An arginine on one helix of RcdA, the regulator of CtrA degradation from Pseudomonadota, offers a binder both a positive charge to pair with and a long stem to lie against. The rest of this target site is largely helical, mixing nonpolar and polar side chains.

The target sequence is: MSNHQFPFTVKLVESLYVEAMVLADEARSYFELTPEDQGLTRHDDIRIDMSCESLRVTTRLMHSIAWLLNQKAYFAGELSLHQLHSRSRSLGKCTSSDPFVVARLPQEAQRLVQETQHLLDRLVRLEKSLEAERLGFVEETALRPAVLQMQARLASELA

The starting design, a 68-residue minibinder, is: MKFTITLENAKGEIQRVVAYAKTPARLLGLGLDMLRYVPDKGLDEGFAVSFEIDDDAEGPENDWEIVS

Computed backbone of the complex, before any changes:
Amino acid sequence: MSNHQFPFTVKLVESLYVEAMVLADEARSYFELTPEDQGLTRHDDIRIDMSCESLRVTTRLMHSIAWLLNQKAYFAGELSLHQLHSRSRSLGKCTSSDPFVVARLPQEAQRLVQETQHLLDRLVRLEKSLEAERLGFVEETALRPAVLQMQARLASELA
Amino acid sequence: MKFTITLENAKGEIQRVVAYAKTPARLLGLGLDMLRYVPDKGLDEGFAVSFEIDDDAEGPENDWEIVS
Repeated sequence: MSNHQFPFTVKLVESLYVEAMVLADEARSYFELTPEDQGLTRHDDIRIDMSCESLRVTTRLMHSIAWLLNQKAYFAGELSLHQLHSRSRSLGKCTSSDPFVVARLPQEAQRLVQETQHLLDRLVRLEKSLEAERLGFVEETALRPAVLQMQARLASELA
Repeated sequence: MKFTITLENAKGEIQRVVAYAKTPARLLGLGLDMLRYVPDKGLDEGFAVSFEIDDDAEGPENDWEIVS
């Protein structure tokens, strides 16, 4: 069952990689602008928030692209599953943006924050799905019976 | 801001690229250039890539270096 989803997953990873690279180019271009060209006023608080959010956006993109590169290498047969598993934790290092702070930023900054967060959320969900499938490929002695029962219940509720 | 890109090949050999960037835009530009370079350099070896950032690190302004 999970095996016939493998070709779809490769295409999804490739599509997400292209999306991440496009967002990264857009973010790089926007954050290189002067504050005036970014649409900021002379309010120091908003400029500080912009700097902090630009770092969060940058961090999300770098972790996302690194994760996607590792997945692409695994699907190309260049990494073993064991090597991939030891490297899959990079997505958990990104902090969330405060929606009240983001709402005060110019529209393009809001878009970049929102789209990079959306991208990261999709990658986190994909990572969890892939880890569950790959754990089923590895010995099940690492999974507790209660965890397996909870996973089955959640799957039946989504069906 | 200090950031590190770590590459590990299938044999467990590790390369680290350490750079400093004053702004997020500089970090993103340097980081993307390094990440795009990784697939071209390591095609036959297979590299695992990890990324770390230390926002409070102090150091001279260096762009980045790759130890070949």

All structures and binding outcomes here are computational predictions, and none has been measured. Each variant is compared with the working design, the best one so far.

What does Ala10Glu do in a binder loop, where alanine only grazes target Gln83? The modelled interface improves greatly, and this variant becomes the working design. Glu10 hydrogen-bonds to target Ser80 and rests against Gln83, which also gains a backbone hydrogen bond from binder Gly46. The longer, polar side chain probably secures this edge of the interface.

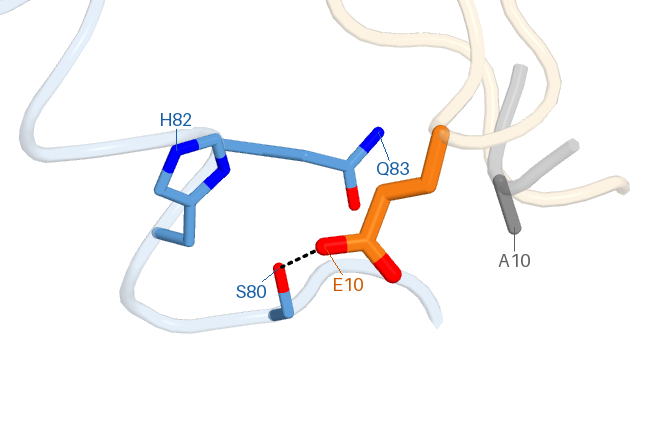
Ala10Glu is shown with the old side chain in gray, the new one in orange, and target Ser80, His82 and Gln83 in blue. Each close-up shows one of several predicted models, with close polar atoms joined by dashes; the discussion ignores those that don't recur across predictions.

Ala48, on the binder's third strand, sits against target Leu79 and Arg87. How does Ala48Leu fare? Computed binding goes down sharply. Leu48 only brushes target Asn70, and the hydrogen bonds from binder Glu10 and Gly46 disappear. The space seems to suit a small side chain, with leucine forcing the binder to shift.

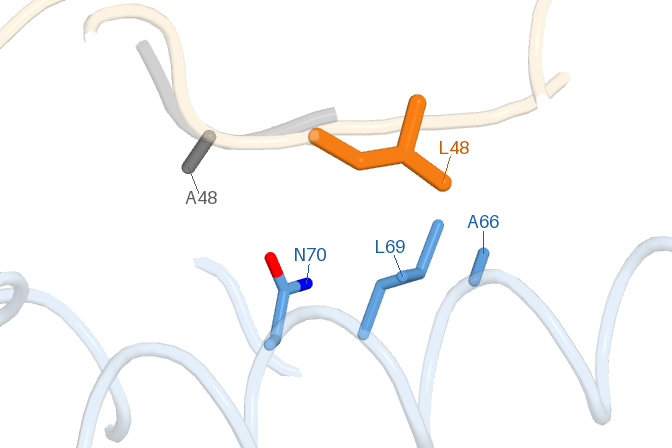
Ala48Leu appears near target Ala66, Leu69 and Asn70, with the old binder laid onto the new pose.

Binder Glu8, on the first strand, forms a salt bridge with target Arg87, while Glu10 meets target Ser80 and Gln83. What follows from Glu8Asp with Glu10Trp? The variant is expected to be a much weaker binder. Asp8 keeps the salt bridge and Trp10 lies against Gln83, but the hydrogen bonds to Ser80 and Gln83 are gone. That loss may be the cause, though the two changes cannot be separated.

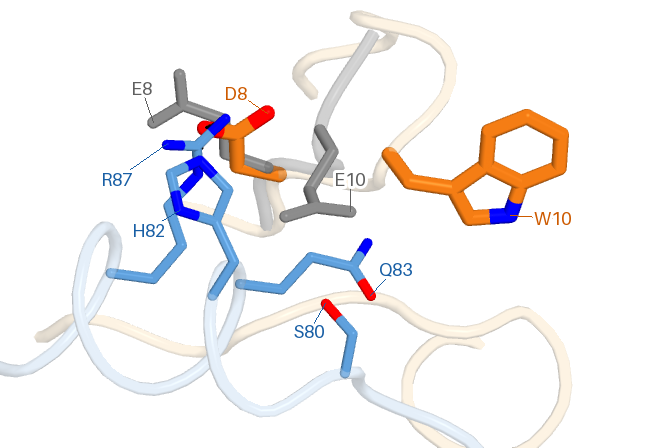
Glu8Asp and Glu10Trp are drawn with target Ser80, His82, Gln83 and Arg87.

What about Leu32Ala on the binder's helix, where leucine contacts target Ala24 and Arg28? Computed binding stays about level, and the working design keeps leucine. Ala32 makes only a glancing contact with target Met62, which suggests that the leucine's packing contributes little.

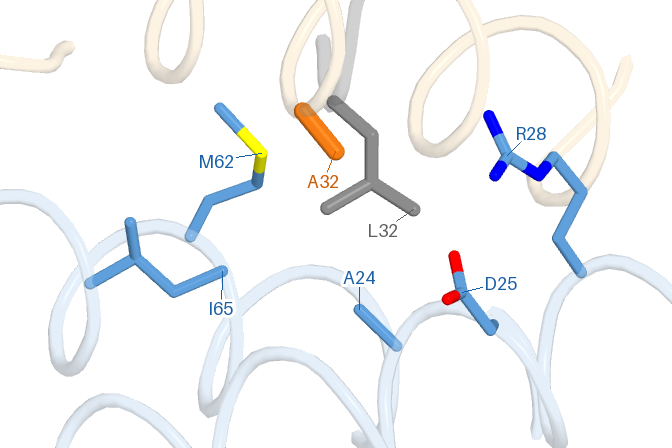
Leu32Ala is shown among target Ala24, Asp25, Arg28, Met62 and Ile65.

Val49, on the binder's third strand, touches target Ala66 and makes a backbone hydrogen bond to target Asn70. What happens when Val49Tyr is paired with Glu10Tyr, at the loop contact with target Ser80 and Gln83? The modelled interface deteriorates badly. Tyr49 keeps valine's contacts and adds packing against target Leu69 and Asn70. Tyr10 makes a backbone hydrogen bond to Gln83, but the Ser80 bond is lost, as is the one from binder Gly46. Those losses may outweigh the added packing, although either tyrosine could be responsible.

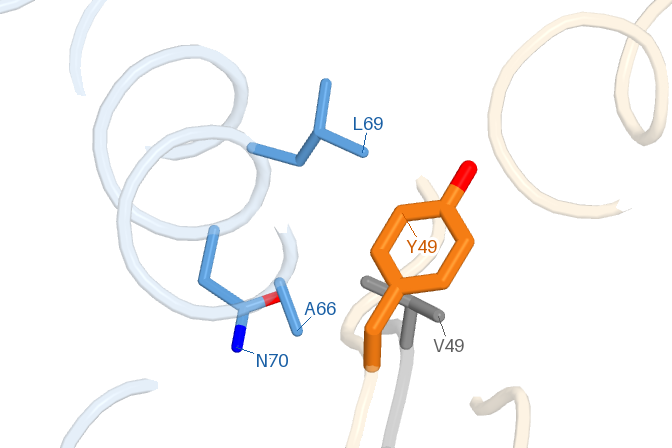
Val49Tyr is drawn beside target Ala66, Leu69 and Asn70.

On the binder's helix, Arg36 touches target Met21, pairs with Asp25 and lies near the like charge of Arg28, while binder Asp44 skims target Glu78. How do Arg36Tyr and Asp44Asn fare alongside Glu8Pro, which replaces the partner of target Arg87? Computed binding falls steeply. No reliable pose emerges, so there are no new contacts to read. Proline, which lacks a backbone amide hydrogen, may disrupt the strand, but it is only one of three changes.

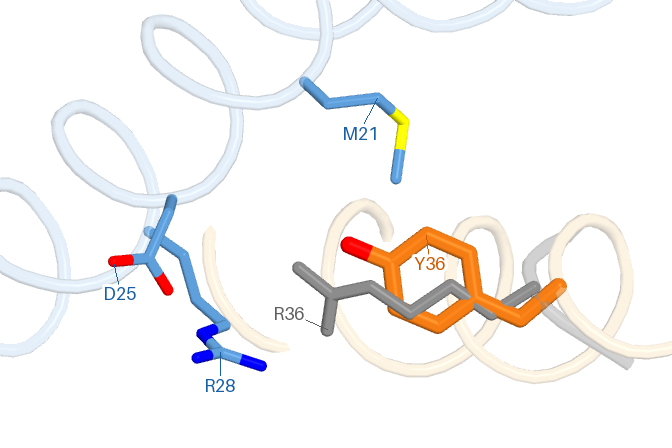
Arg36Tyr is shown with target Met21, Asp25 and Arg28.

Leu28, on the binder's helix, nestles among target Ala27, Arg28, Thr58 and Leu61. What is the effect of Leu28Asp? A much weaker binder is expected. Asp28 touches and hydrogen-bonds to Thr58 but gives up the other contacts, and binder Leu27 also loses hold of Thr58. A hydrogen bond probably cannot repay the cost of putting a charge in a largely nonpolar pocket.

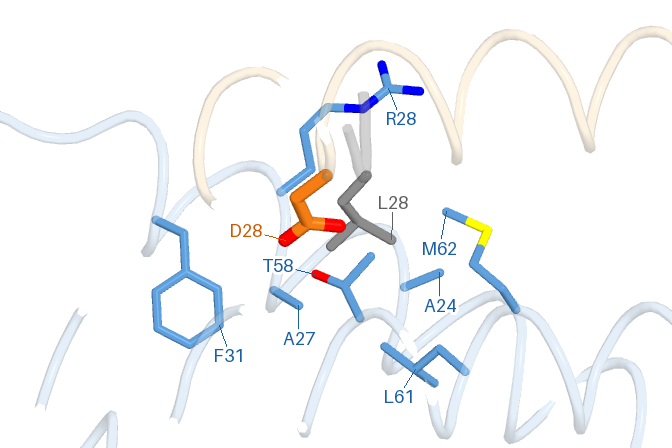
Leu28Asp is surrounded by target Ala24, Ala27, Arg28, Phe31, Thr58, Leu61 and Met62.

How does the binder respond to Leu32Phe, at the helix position that meets target Ala24 and Arg28? The modelled interface deteriorates. Phe32 keeps both neighbours and adds target Met21 and Asp25, but binder Arg36 loses its salt bridge to Asp25. Since alanine is tolerated here, the likely trouble is that the ring crowds its surroundings.

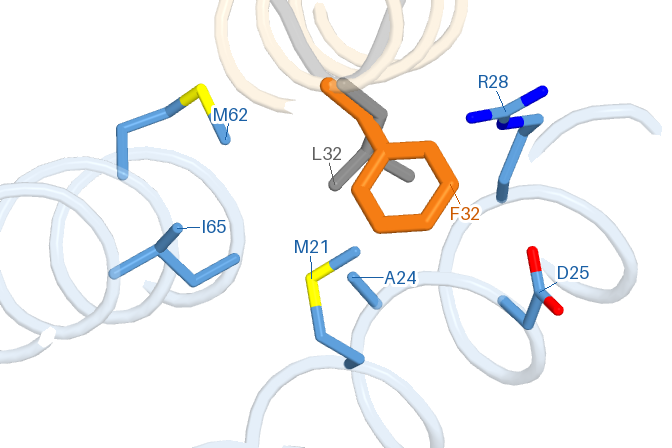
Leu32Phe appears with target Met21, Ala24, Asp25, Arg28, Met62 and Ile65, with the old binder superimposed on the new pose.

Met1, on the binder's first strand, rests on target Leu55. On its helix, Gly29 grazes target Arg28 and Leu43 contacts target Ala73. What comes of Met1Tyr, Gly29Glu and Leu43Val together? Computed binding drops a long way. The binder cannot be placed with confidence, so contacts do not reveal which change matters.

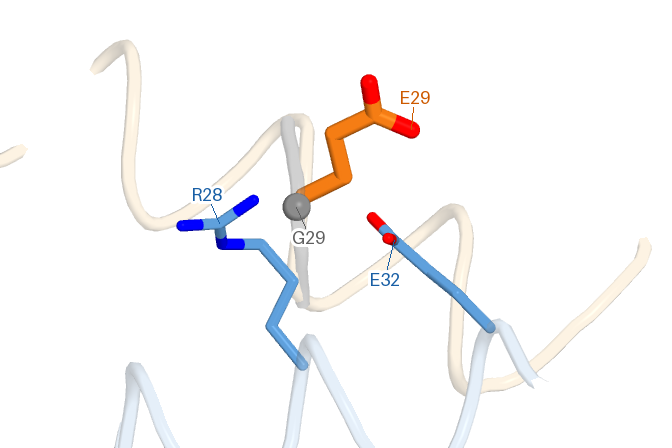
Gly29Glu is drawn with target Arg28 and Glu32.

Leu35, on the binder's helix, lies against target Met62, Ile65 and Leu69. What if Leu35Asn is combined with Gly29Asp, where glycine scarcely reaches target Arg28? The modelled interface deteriorates greatly. Asp29 forms a salt bridge with Arg28 but also approaches the negative charge of target Glu32, and Asn35 holds no lasting contact. Binder Arg36 loses target Met21 and Asp25 as well. Removing leucine from a nonpolar patch is a plausible cause, though charge repulsion may share the blame.

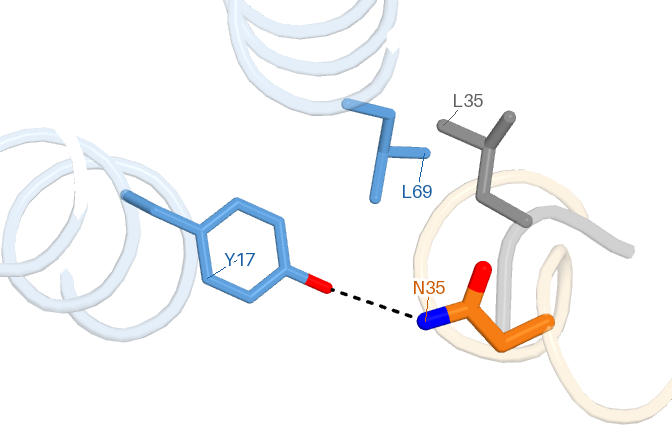
Leu35Asn is shown near target Tyr17 and Leu69, with the old binder laid onto the new pose.

Ser50, on the binder's third strand, hydrogen-bonds to target Arg87. Which way does Ser50Glu move computed binding? It goes down by a wide margin. Glu50 forms salt bridges with target Arg87 and Lys93, and binder Asn9 gains a backbone hydrogen bond to target Gln83, but binder Glu10 and Gly46 lose their contacts. The new charge pairs appear to pull the binder out of a better arrangement.

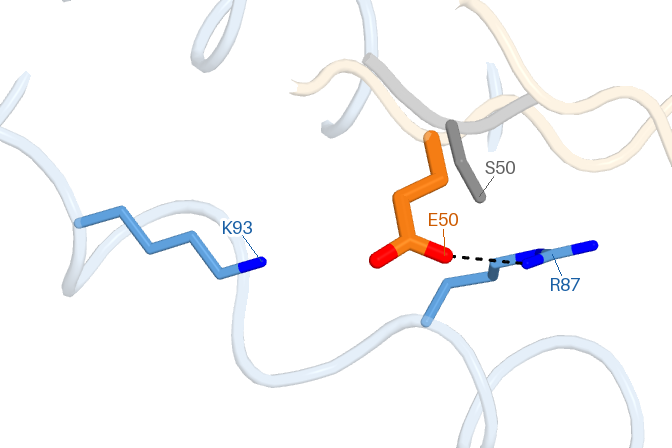
Ser50Glu is drawn beside target Arg87 and Lys93.

On the binder's helix, Ala25 meets target Phe31 and Glu32, and Asp33 pairs with target Arg28. In a binder loop, Phe47 lightly touches target Leu79. What do Ala25Met, Asp33Asn and Phe47Arg do together? This variant is expected to bind far more weakly, and it has no dependable pose. Crowding at position 25 or the missing charge at 33 could contribute, but no single change is isolated.

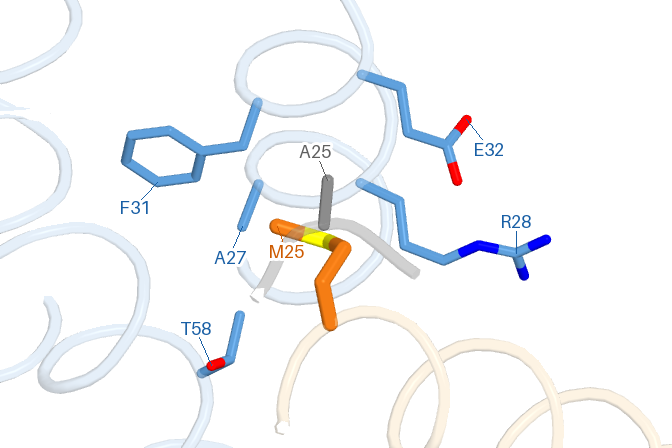
Ala25Met is shown among target Ala27, Arg28, Phe31, Glu32 and Thr58.

What does Glu8Tyr do alone, at the binder's salt bridge to target Arg87? The modelled interface deteriorates severely. Tyr8 lies against the arginine but cannot pair with its charge. The hydrogen bonds from binder Glu10 and Gly46 vanish, and binder Arg36 leaves target Met21. The salt bridge probably helps hold the neighbouring loops in place.

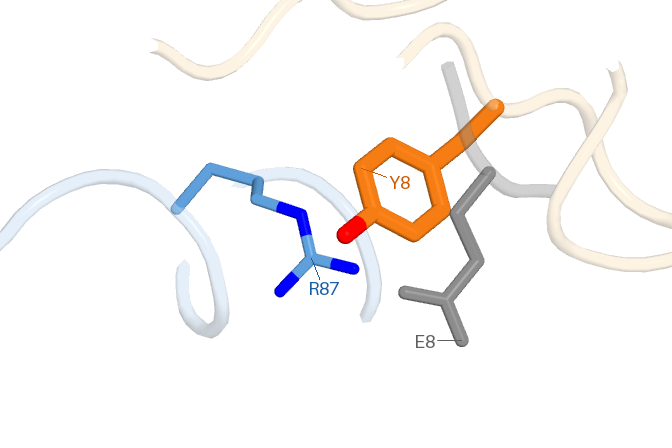
Glu8Tyr is drawn with target Arg87.

How does Leu28Lys fare, where the binder's leucine sits among target Ala27, Arg28, Thr58 and Leu61? Computed binding plunges, and no trustworthy pose is found. Taken with the aspartate variant, this suggests that the pocket accepts a charge of either sign poorly.

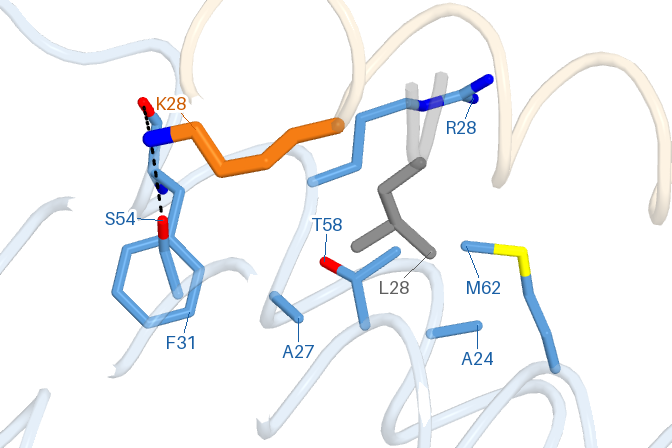
Leu28Lys appears with target Ala24, Ala27, Arg28, Phe31, Ser54, Thr58 and Met62.

Binder Glu8 pairs with target Arg87, and binder Asp44 just reaches target Glu78. What happens when Glu8Tyr comes with Asp44Tyr? The result is expected to be a far weaker binder. Tyr8 again leans on Arg87, Tyr44 finds no stable partner, and binder Glu10 and Gly46 lose their contacts. Glu8Tyr alone is similarly costly, so it may explain the whole result.

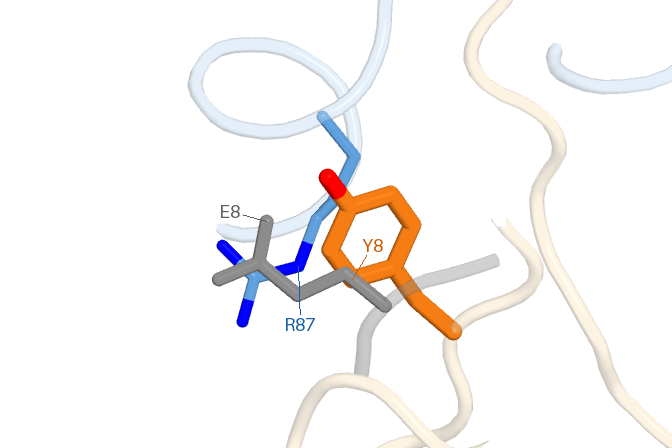
The Glu8Tyr change of this pair is shown beside target Arg87.

Gly42, on the binder's helix, has no consistent target contact, and Asp55, in a binder loop, brushes target Leu55. What is the effect of Gly42Val with Asp55Pro? Computed binding goes up, and both changes enter the working design. Val42 packs against target Leu69, while Pro55 still only brushes Leu55. Binder Leu43, Phe51 and Ile53 gain target Lys72, Ala66 and Thr59 respectively, although binder Leu35 loses target Met62 and binder Arg36 loses target Met21 and Asp25. Valine may fill a gap and proline may stiffen the loop, but neither is tested alone.

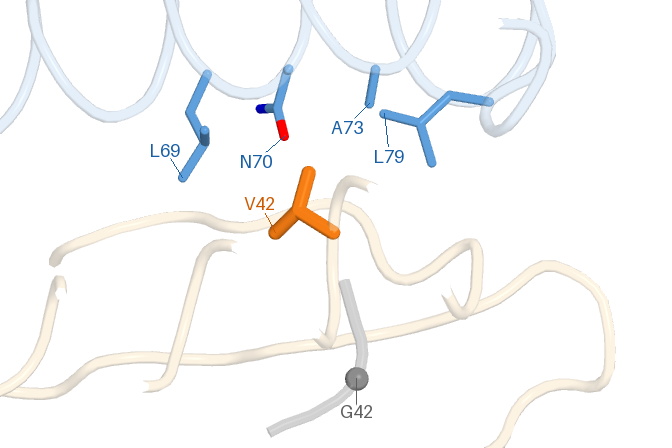
Gly42Val is drawn with target Leu69, Asn70, Ala73 and Leu79, with the old binder overlaid on the new pose.

Binder Leu28 now contacts target Ala24, Ala27, Arg28, Thr58 and Met62, and binder Asp44 still skims target Glu78. How do Leu28Tyr and Asp44Asn compare? The modelled interface deteriorates. Tyr28 adds target Phe31 and Leu61 and hydrogen-bonds to the backbone of Ala24, but binder Ala25 loses target Glu32. Asn44 stays at the margin. The ring may be too bulky for the pocket, though the contacts do not clearly explain the result.

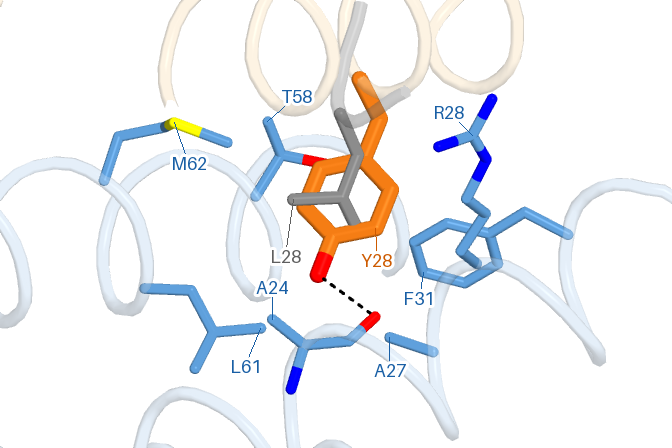
Leu28Tyr is shown among target Ala24, Ala27, Arg28, Phe31, Thr58, Leu61 and Met62.

On the binder's helix, Pro39 rests on target Leu69 and Asp44 grazes target Glu78. On its third strand, Phe51 contacts target Met62 and Ala66. What follows from Pro39Lys, Asp44Lys and Phe51Ala? The variant is expected to be a stronger binder, and all three changes are kept. The new side chains touch the target only lightly: Lys39 at Tyr17 and Leu69, Lys44 at Glu78, and Ala51 at Met62, His63 and Ala66. Binder Leu32 and Leu35 gain target Met62 and binder Ser50 hydrogen-bonds to target Arg87, while binder Leu28 loses target Ala24. Removing a bulky ring or a helix proline may let the binder settle differently, but the credit belongs to the set.

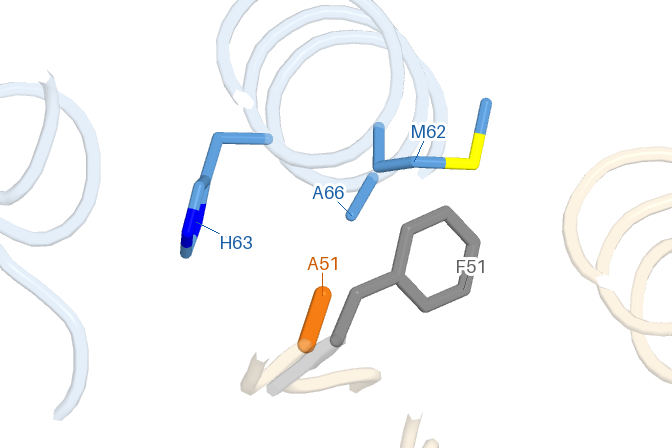
Phe51Ala is drawn beside target Met62, His63 and Ala66.

This variant is the best of the series, carrying Ala10Glu, Pro39Lys, Gly42Val, Asp44Lys, Phe51Ala and Asp55Pro. Its interface is confidently predicted, and it is expected to be a much stronger binder than the start.

Its sequence is: MKFTITLENEKGEIQRVVAYAKTPARLLGLGLDMLRYVKDKVLKEGFAVSAEIDPDAEGPENDWEIVS

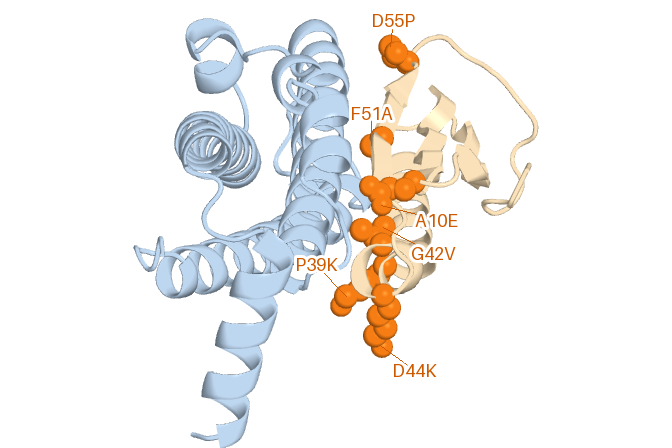
The whole final complex has the target in pale blue and the binder in pale orange, with side chains that differ from the start as orange spheres.

Against this target, the predictions favor a nonpolar helix face beside a precisely placed polar edge. On the helix, they favor leucine at binder position 28, against target Thr58 and Met62, over a charged residue and probably over tyrosine. Binder Leu35 and Val42 cover target Met62, Ile65 and Leu69, though their support comes from combined changes. At the edge, they favor glutamate at binder position 8 for target Arg87, glutamate at 10 for target Ser80 and Gln83, and the small Ala48 and Ser50 on the binder's third strand.

The predictions argue against extra bulk at binder positions 32 and 48, and against glutamate at 50. Above all, they favor keeping the hydrogen bonds to target Ser80 and Gln83, even when a change offers more packing or new salt bridges in exchange.